# A nanobody against a bacterial DUF4160 domain-containing protein

Target sequence: MPTVFQIGPYRFLFYASDGDEPIHIHVKREDNMAKFWIHPIRLAFNIGFSPHELRDIEKLIEENKTHVERKWNEFFGRC

Starting nanobody: QVQLVESGGGVVQAGGSLRLSCAASGSTDNIVVMAWYRQAPGNVRRLVAAISGSGRYTNYEDSVRGRFTISRDNAENTVSLQMNSLKPEDTAIYYCNVLLDNGGSDIGLDSWGQGTQVTVSS

This is the structural model for those sequences.
């Protein structure tokens, strides 16, 4: 699985067909998956994560927002 | 390398029901999420319902909760969306989507169907 980064049990990744959507990132742990928009950071959907885990994940995304933006542009940007 | 074949769309009166189906074929062993999205004219594509690869967890958009049911047939790699109590605002193109855990690429693999039109007349 292609990983933008990994922190503890959480893998953060993009998917290939996201080209026209606003910037976002997926997070996966075991059977759980969530999607967060980046501008602004907010939950798009959640499969299996608890509210507590979602808060923790949101903080991790905030702390790594610049890295997410840079990697998004690398994978999907026109420049 | 997953192909998705959608069926079940059509025209129905308000209050009616439709059942959408999406059959996944190809390299389906590592599907992590199966989902239905919809897009009305002039709007962005939005999640309607999603189910985990195991079938253990589901998620629904608030406006469809209680009316739509996503389900999965493990034996046939088919995801279905039962749509009851349909309203004109449910009119949209509905897309099937799968997310894969492939482990071998810089970007995760996903697949989208071609879309099936659902039209709810008042």
């Amino acid at each position: 699985m292609p990983t933008v980064f990994q922190i503890g049990p959480y893998r953060f990744l993009f998917y290939a067909s996201d080209g026209d959507e606003p910037i976002h990132i997926h997070v996966k742990r075991e059977d759980n998956m969530a999607k967060f928009w980046i501008h602004p950071i907010r939950l798009a959907f959640n499969i299996g994560f608890s509210p507590h885990e979602l808060r923790d994940i949101e903080k991790l995304i905030e702390e790594n927002k610049t890295h997410v933006e840079r990697k998004w542009n690398e994978f999907f940007g026109r420049c | 390398q997953v192909q998705l074949v959608e069926s079940g769309g059509g025209v129905v009166q308000a209050g009616g029901s439709l059942r959408l189906s999406c059959a996944a074929s190809g390299s389906t062993d590592n599907i992590v999420v199966m989902a239905w999205y919809r897009q009305a004219p002039g709007n962005v594509r939005r999640l309607v319902a999603a189910i985990s690869g195991s079938g253990r967890y589901t998620n629904y958009e608030d406006s469809v909760r209680g009316r739509f049911t996503i389900s999965r047939d493990n034996a046939e790699n088919t995801v279905s969306l039962q749509m009851n109590s349909l309203k004109p605002e449910d009119t949209a193109i509905y897309y099937c989507n799968v997310l894969l855990d492939n482990g071998g690429s810089d970007i995760g693999l996903d697949s989208w169907g071609q879309g099936t039109q659902v039209t709810v007349s008042s």

The site spanned target strand residues, including Lys28, Met33, Phe45 and Ile47, the loop from Phe14 to Ser17, and helical Phe75 and Phe76. The binder's CDR1 and CDR2 loops faced the strands, while CDR3 ran along the target loop. Numbering is sequential along each chain and follows no antibody scheme. All structures and outcomes here were computed, and none was tested experimentally.

## The CDR3 tip

Gly104 to Tyr was predicted to be a wash. The glycine had only grazed target Met1, and the tyrosine did no more at target Pro2. Binder Asp106 gained contact with target Phe75, but the new ring found nothing to settle against, and the starting design remained the running best.

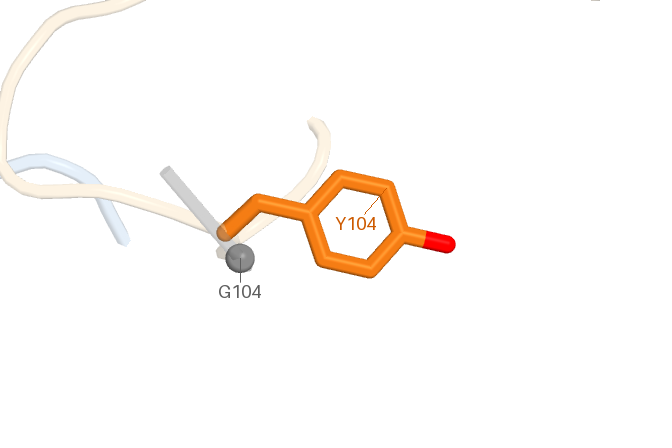
Gly104 to Tyr, old residue gray and new orange, with no target residue (blue in other close-ups) near enough to draw. Each close-up shows one of several predicted models, with close polar atoms joined by dashes; the text goes by what most predictions agree on, which may be fewer bonds.

The variant with Asn102 to Arg and Asp106 to Asn was expected to bind about as tightly as the running best. Arg102 found no lasting partner where asparagine had brushed target Met1. Asn106 rested on target Thr3, while binder Trp112 lost its hydrogen bond to target Ser17. Neither mutation was kept.

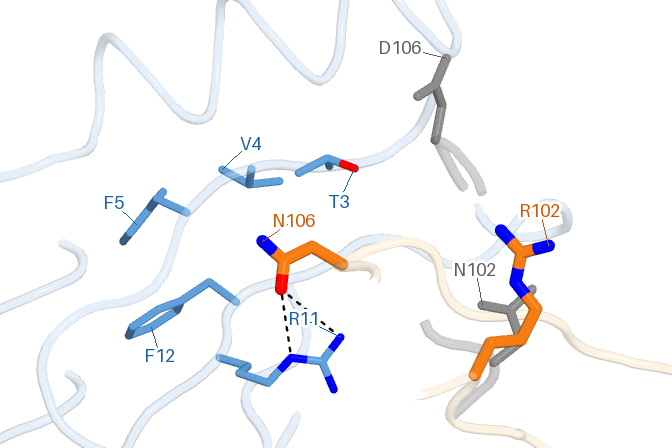
Asn102 to Arg and Asp106 to Asn near target Thr3, Val4, Phe5, Arg11 and Phe12, with the old binder overlaid on the new pose.

## The target's strands and N terminus

With Tyr57 to Lys and Gly103 to Asp, the modelled binder seemed to bind far more strongly than the running best. Tyr57 had lain against target Asp31, Ile47 and Gly48, whereas lysine hydrogen-bonded to target Asn32. Asp103 turned a glancing contact with target Met1 into a hydrogen bond to its backbone. These polar contacts may have outweighed the loss of the salt bridge from binder Asp101 to target Lys28. Both mutations were carried forward, their contributions unseparated.

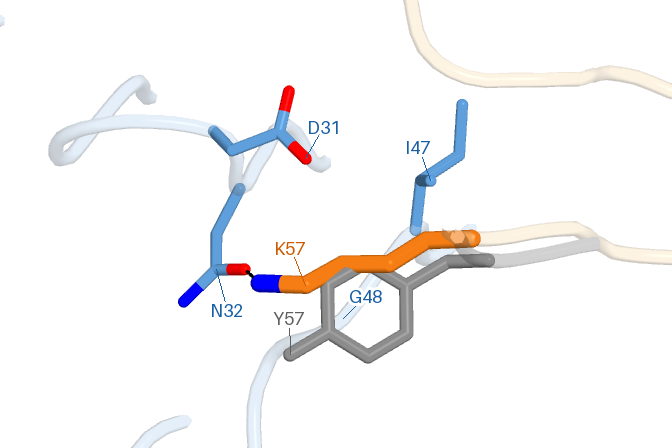
Tyr57 to Lys beside target Asp31, Asn32, Ile47 and Gly48.

According to the prediction, the variant with Val33 to Ala and Asp101 to Asn bound far worse than the running best. Valine had covered target Met33 and Ile47, which alanine scarcely reached. Position 101 gave up its charge and its contact with target Met1, and the backbone of binder Leu100 lost its hydrogen bond to target Tyr15. Either mutation could have been responsible.

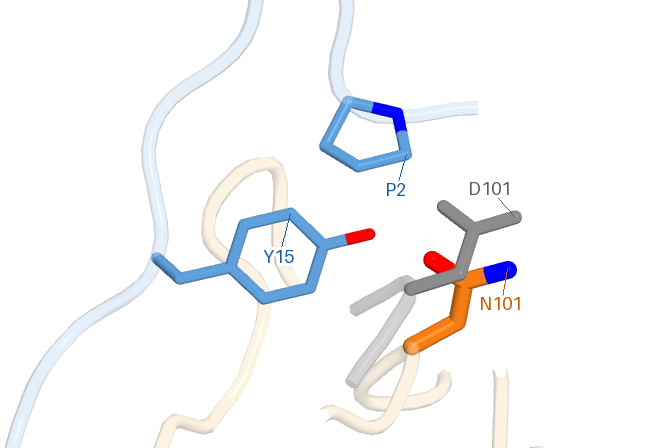
Asp101 to Asn near target Pro2 and Tyr15, with the old binder overlaid on the new pose.

Asn59 to Thr with Leu99 to Tyr lowered predicted binding. Threonine preserved the hydrogen bond to the backbone of target Asn46. Tyrosine reached beyond leucine's partner, target Tyr15, to His26, Met33 and Phe45, but binder Val32, Val33 and Ala50 all lost packing. The larger ring may have propped them away from the strands.

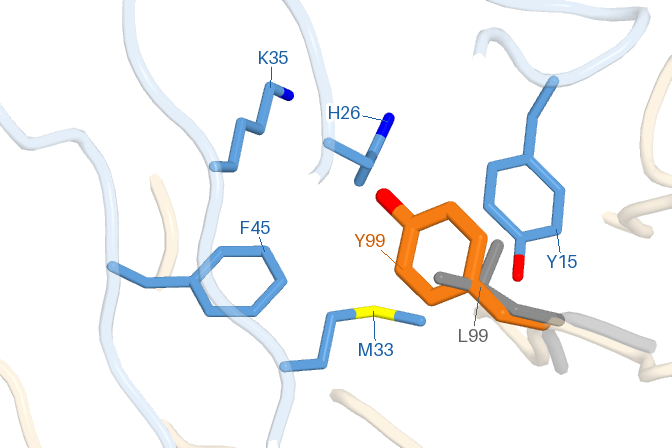
Leu99 to Tyr among target Tyr15, His26, Met33, Lys35 and Phe45.

Ser105 to Ile was a likely setback in the model. Both side chains only skimmed target Met1 and Pro2, so the added hydrophobic surface probably stayed exposed. Binder Asp106 came off target Phe75, although binder Asp101 recovered its salt bridge.

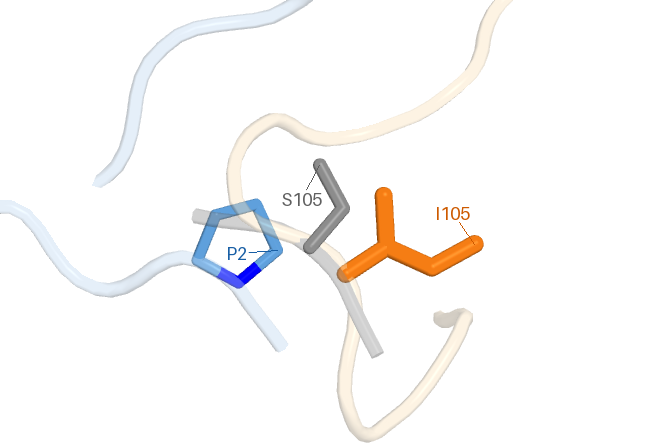
Ser105 to Ile near target Pro2.

The Val32 to Ala variant was expected to bind more tightly and became the running best. Valine had pressed on target Lys28, which alanine touched only lightly. Binder Asp101 regained its salt bridge to that lysine, and binder Asn102 settled on target Pro2. The smaller side chain may have left room for the charge pair, though the same bridge had also returned in variants that fared worse.

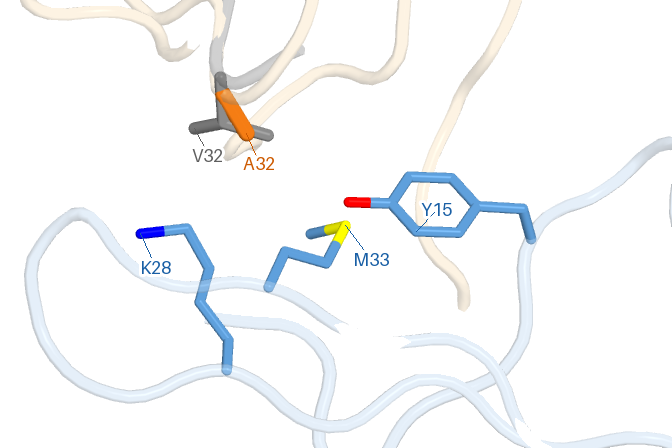
Val32 to Ala beside target Tyr15, Lys28 and Met33.

With Ile51 to Pro and Lys57 to Phe, computed binding appeared far weaker than that of the running best. Phenylalanine traded the hydrogen bond to target Asn32 for contact with target Gly48. Position 51 stayed at the margin of target Ile47, but proline lacks a backbone NH and may have disturbed the strand entering CDR2. The two effects could not be told apart.

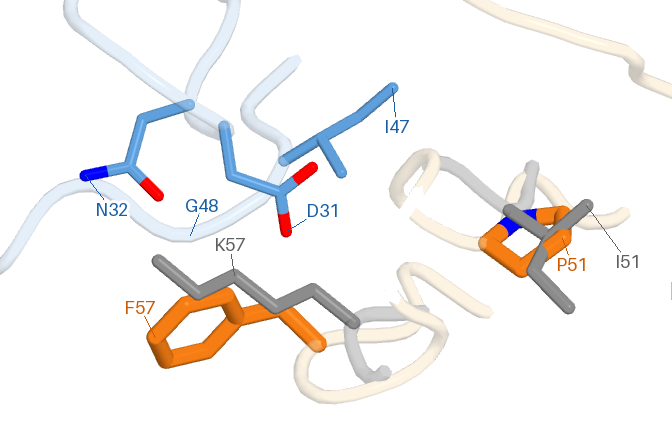
Ile51 to Pro and Lys57 to Phe near target Asp31, Asn32, Ile47 and Gly48.

By the prediction, the Asn102 to Lys variant bound much worse than the running best. Asparagine had rested on target Pro2, while lysine merely brushed Met1 and Pro2. That small change did not explain so large a drop.

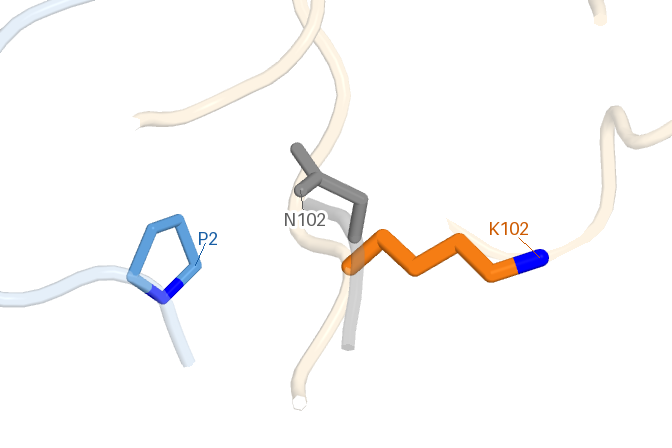
Asn102 to Lys near target Pro2.

Ala50 to Leu raised predicted binding and was carried forward. Alanine had hardly reached target Ile47, whereas leucine lay against both Phe45 and Ile47. Binder Lys57 also gained contact with target Ile47, while binder Asn59 lost packing on target Asn46. The longer aliphatic side chain probably filled spare room over this hydrophobic patch.

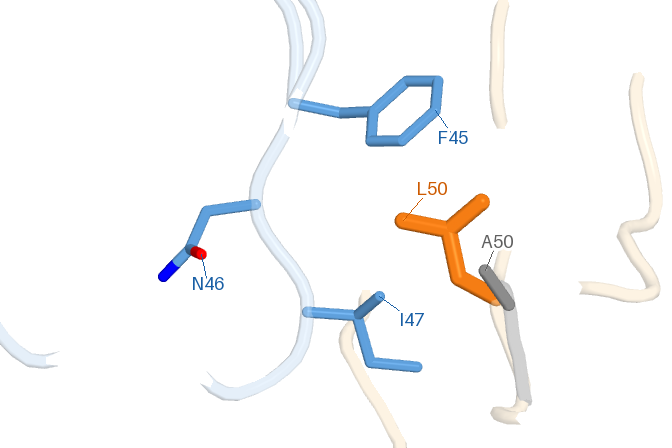
Ala50 to Leu beside target Phe45, Asn46 and Ile47.

## Around target Tyr15 and Asp31

Ser52 to Asp with Leu99 to Tyr was predicted to be a large setback. Serine had hydrogen-bonded to target Asp31; aspartate lost that bond and probably repelled the like charge. Binder Ser54 lost its bonds to the same residue. Tyr99 again spread over the target's strands while position 32 came off target Lys28, so both mutations were suspect.

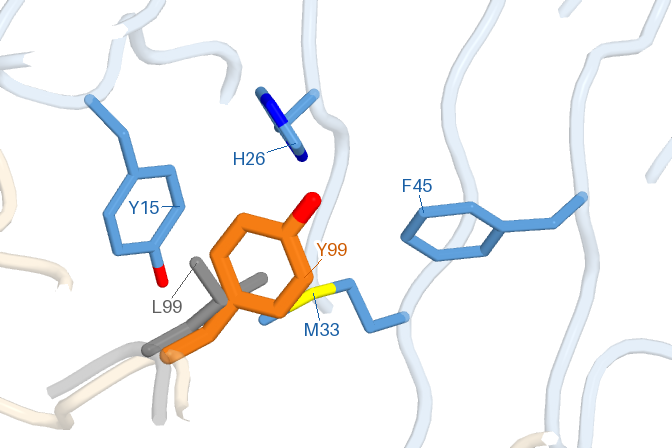
Leu99 to Tyr among target Tyr15, His26, Met33 and Phe45.

The Ser52 to Tyr variant was expected to bind far more weakly than the running best. Serine had fitted against target Ile47 while bonding to target Asp31, a space plausibly too tight for a ring. The model could not place the tyrosine reliably, so its contacts were unknown.

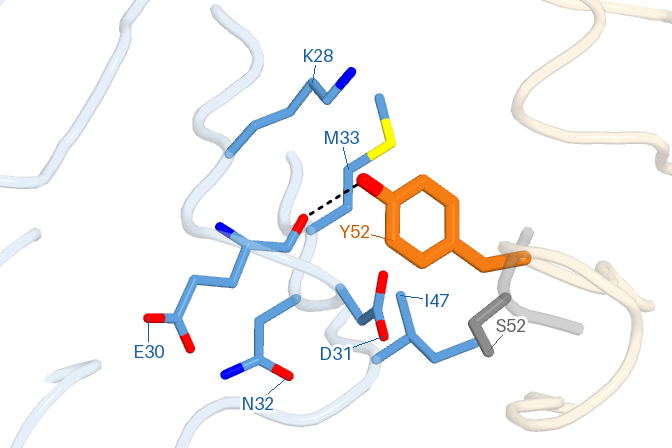
Ser52 to Tyr with target Lys28, Glu30, Asp31, Asn32, Met33 and Ile47.

Leu99 to Phe alone seemed, in the model, to bind much less strongly than the running best. Like tyrosine, it added target His26, Met33 and Phe45 to the Tyr15 contact. Meanwhile binder Ala32 left target Lys28, binder Ser52 left target Ile47, and the backbone of binder Ser54 lost its bond to target Asp31. This suggested that a ring here made its contacts at the expense of CDR1 and CDR2.

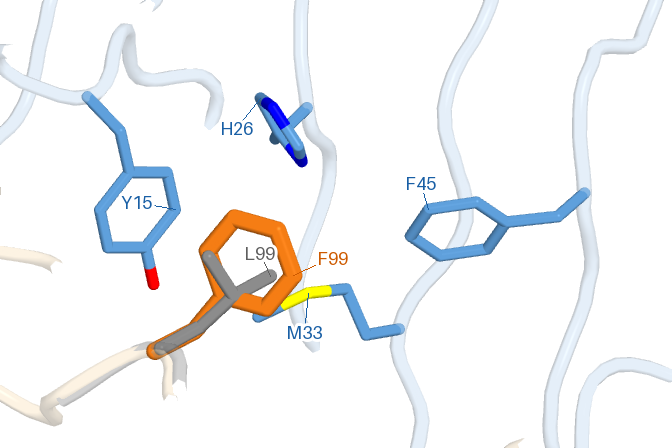
Leu99 to Phe among target Tyr15, His26, Met33 and Phe45.

For Leu99 to Phe with Asp103 to Leu, the prediction was worse binding than the running best. The ring again reached target Met33 and Phe45, and the same CDR2 contacts disappeared. Leu103 lay against target Met1, which aspartate by then only grazed. The drop was milder than with Phe99 alone, so Leu103 may have partly compensated.

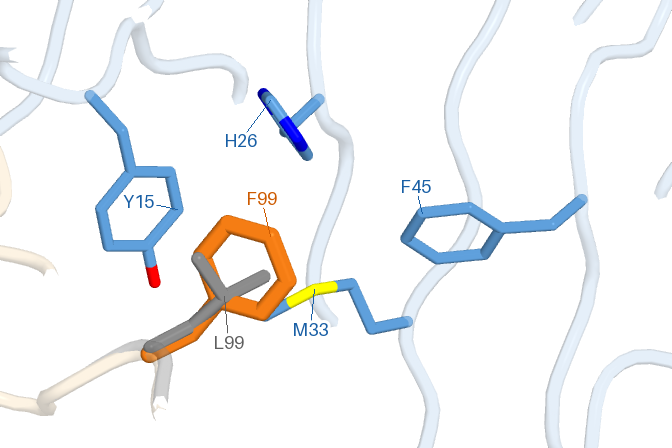
Leu99 to Phe in the double variant, with target Tyr15, His26, Met33 and Phe45.

Leu109 to Ile kept computed binding steady and was not retained. Both isomers sat at the fringe of target Tyr15, so moving the branch point probably mattered little.

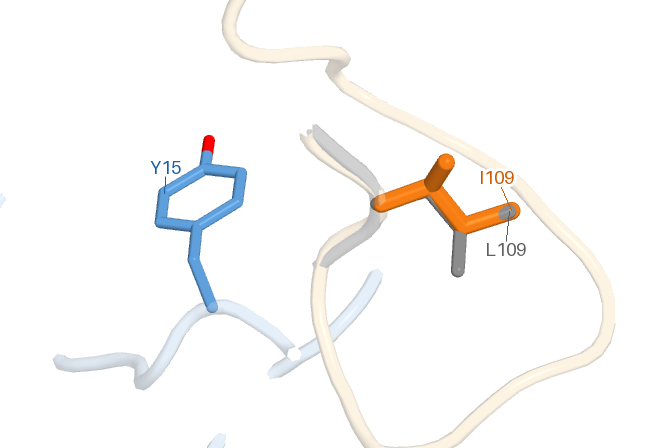
Leu109 to Ile near target Tyr15.

Ser54 to Arg with Leu99 to Asn was modelled as a major setback. Despite its complementary charge, arginine only leaned on target Asp31, forfeiting serine's hydrogen bonds. Asn99 still met target Tyr15 but offered the ring a polar amide, and binder Ala32 lost contact with target Lys28. Either mutation could have contributed.

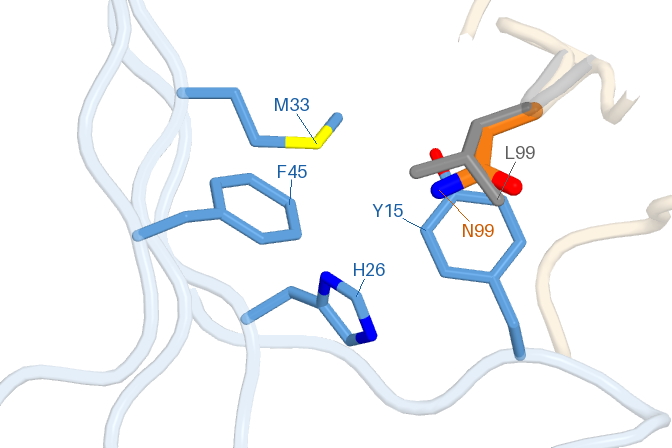
Leu99 to Asn among target Tyr15, His26, Met33 and Phe45.

## The flanks at target Ser17 and Ile47

The Asp110 to Glu variant was expected to bind about as tightly as the running best. Glutamate kept a hydrogen bond to target Ser17 and gained a backbone pairing with target Ala16, but lost the bond to the Ser17 backbone and approached the like charge of target Glu21. Gains elsewhere in CDR3 may have offset losses in CDR1 and CDR2. Aspartate stayed.

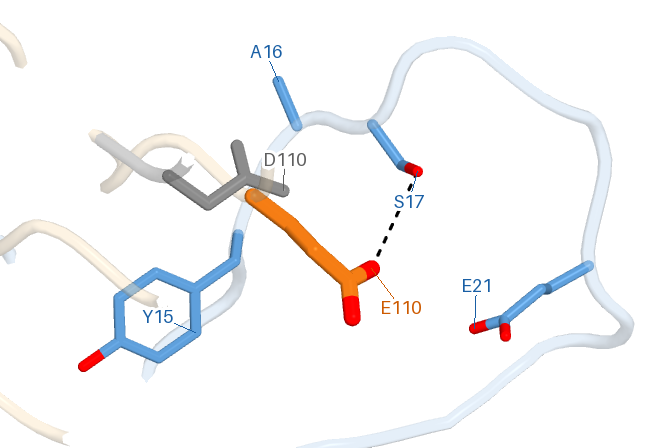
Asp110 to Glu beside target Tyr15, Ala16, Ser17 and Glu21.

The Ile51 to Tyr variant appeared in the prediction to bind less strongly than the running best. Neither residue made much contact with target Ile47. Binder Lys57 gained target Gly48 and binder Ala32 lost target Lys28, hinting at an indirect shift of the loops, but the contacts gave no clear cause.

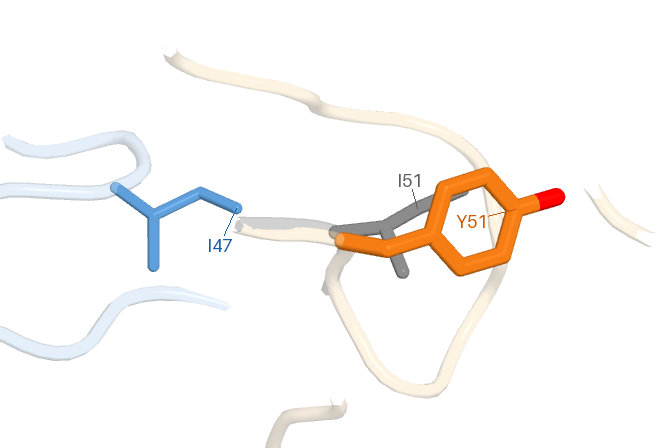
Ile51 to Tyr near target Ile47.

According to the prediction, the Asp110 to Trp variant bound far worse than the running best. Tryptophan lost the hydrogen bonds to target Ser17 and only skimmed target Ala16. Binder Asp106 and Ile107 also came off target Phe75 and Phe14, respectively, suggesting that the bulky indole displaced this stretch of CDR3.

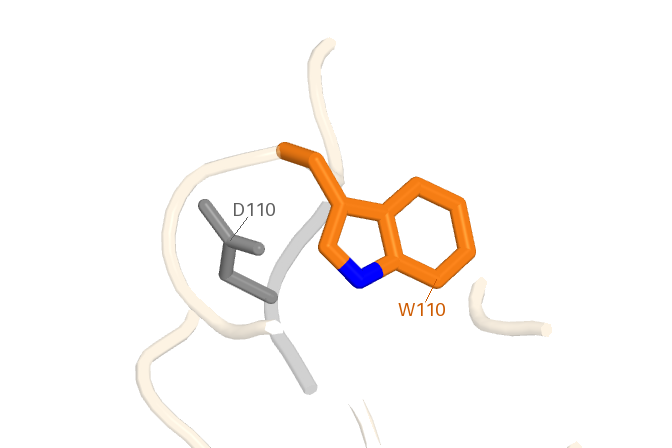
Asp110 to Trp, with the old binder overlaid on the new pose and no target residue near enough to draw.

## The whole interface

The best design carried Val32 to Ala, Ala50 to Leu, Tyr57 to Lys and Gly103 to Asp. It was predicted to bind far better than the start, with a confidently modelled interface.

Final nanobody: QVQLVESGGGVVQAGGSLRLSCAASGSTDNIAVMAWYRQAPGNVRRLVALISGSGRKTNYEDSVRGRFTISRDNAENTVSLQMNSLKPEDTAIYYCNVLLDNDGSDIGLDSWGQGTQVTVSS

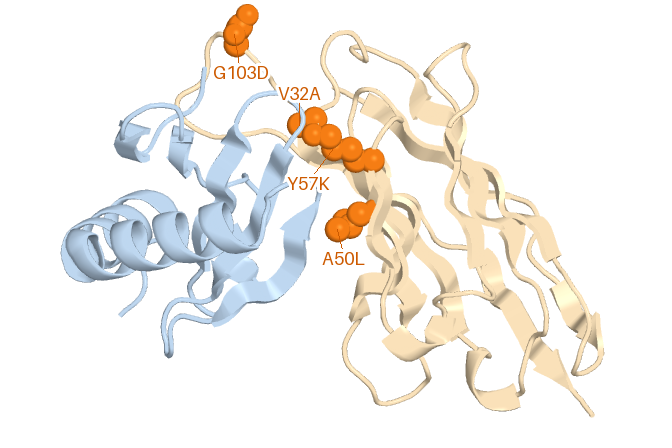
The final complex, target pale blue and binder pale orange, with side chains that differ from the start as orange spheres.

The predictions favored aliphatic side chains sized to the target's strands: Leu50 over target Phe45 and Ile47, Val33 on target Met33, and a small Ala32 beside target Lys28. At the polar edge, they favored the small hydrogen-bond donors Ser52 and Ser54 at target Asp31, and Lys57, introduced with Asp103, at target Asn32.

In CDR3, the favored design placed Leu99 on target Tyr15, Asn102 on target Pro2, and Asp101 in salt bridges with target Arg11 and Lys28. Either Asp or Glu at 110 served to hydrogen-bond target Ser17. Binder Ile107, against target Phe75 and Phe76, and Gly108, paired with the backbone of target Phe14 and Ala16, also carried the interface but were never varied.

The predictions disfavored aromatic rings at binder positions 51, 52, 99 and 110, lysine at 102 and isoleucine at 105. Extra contacts at one position did not pay when they came with looser packing in the neighboring loops.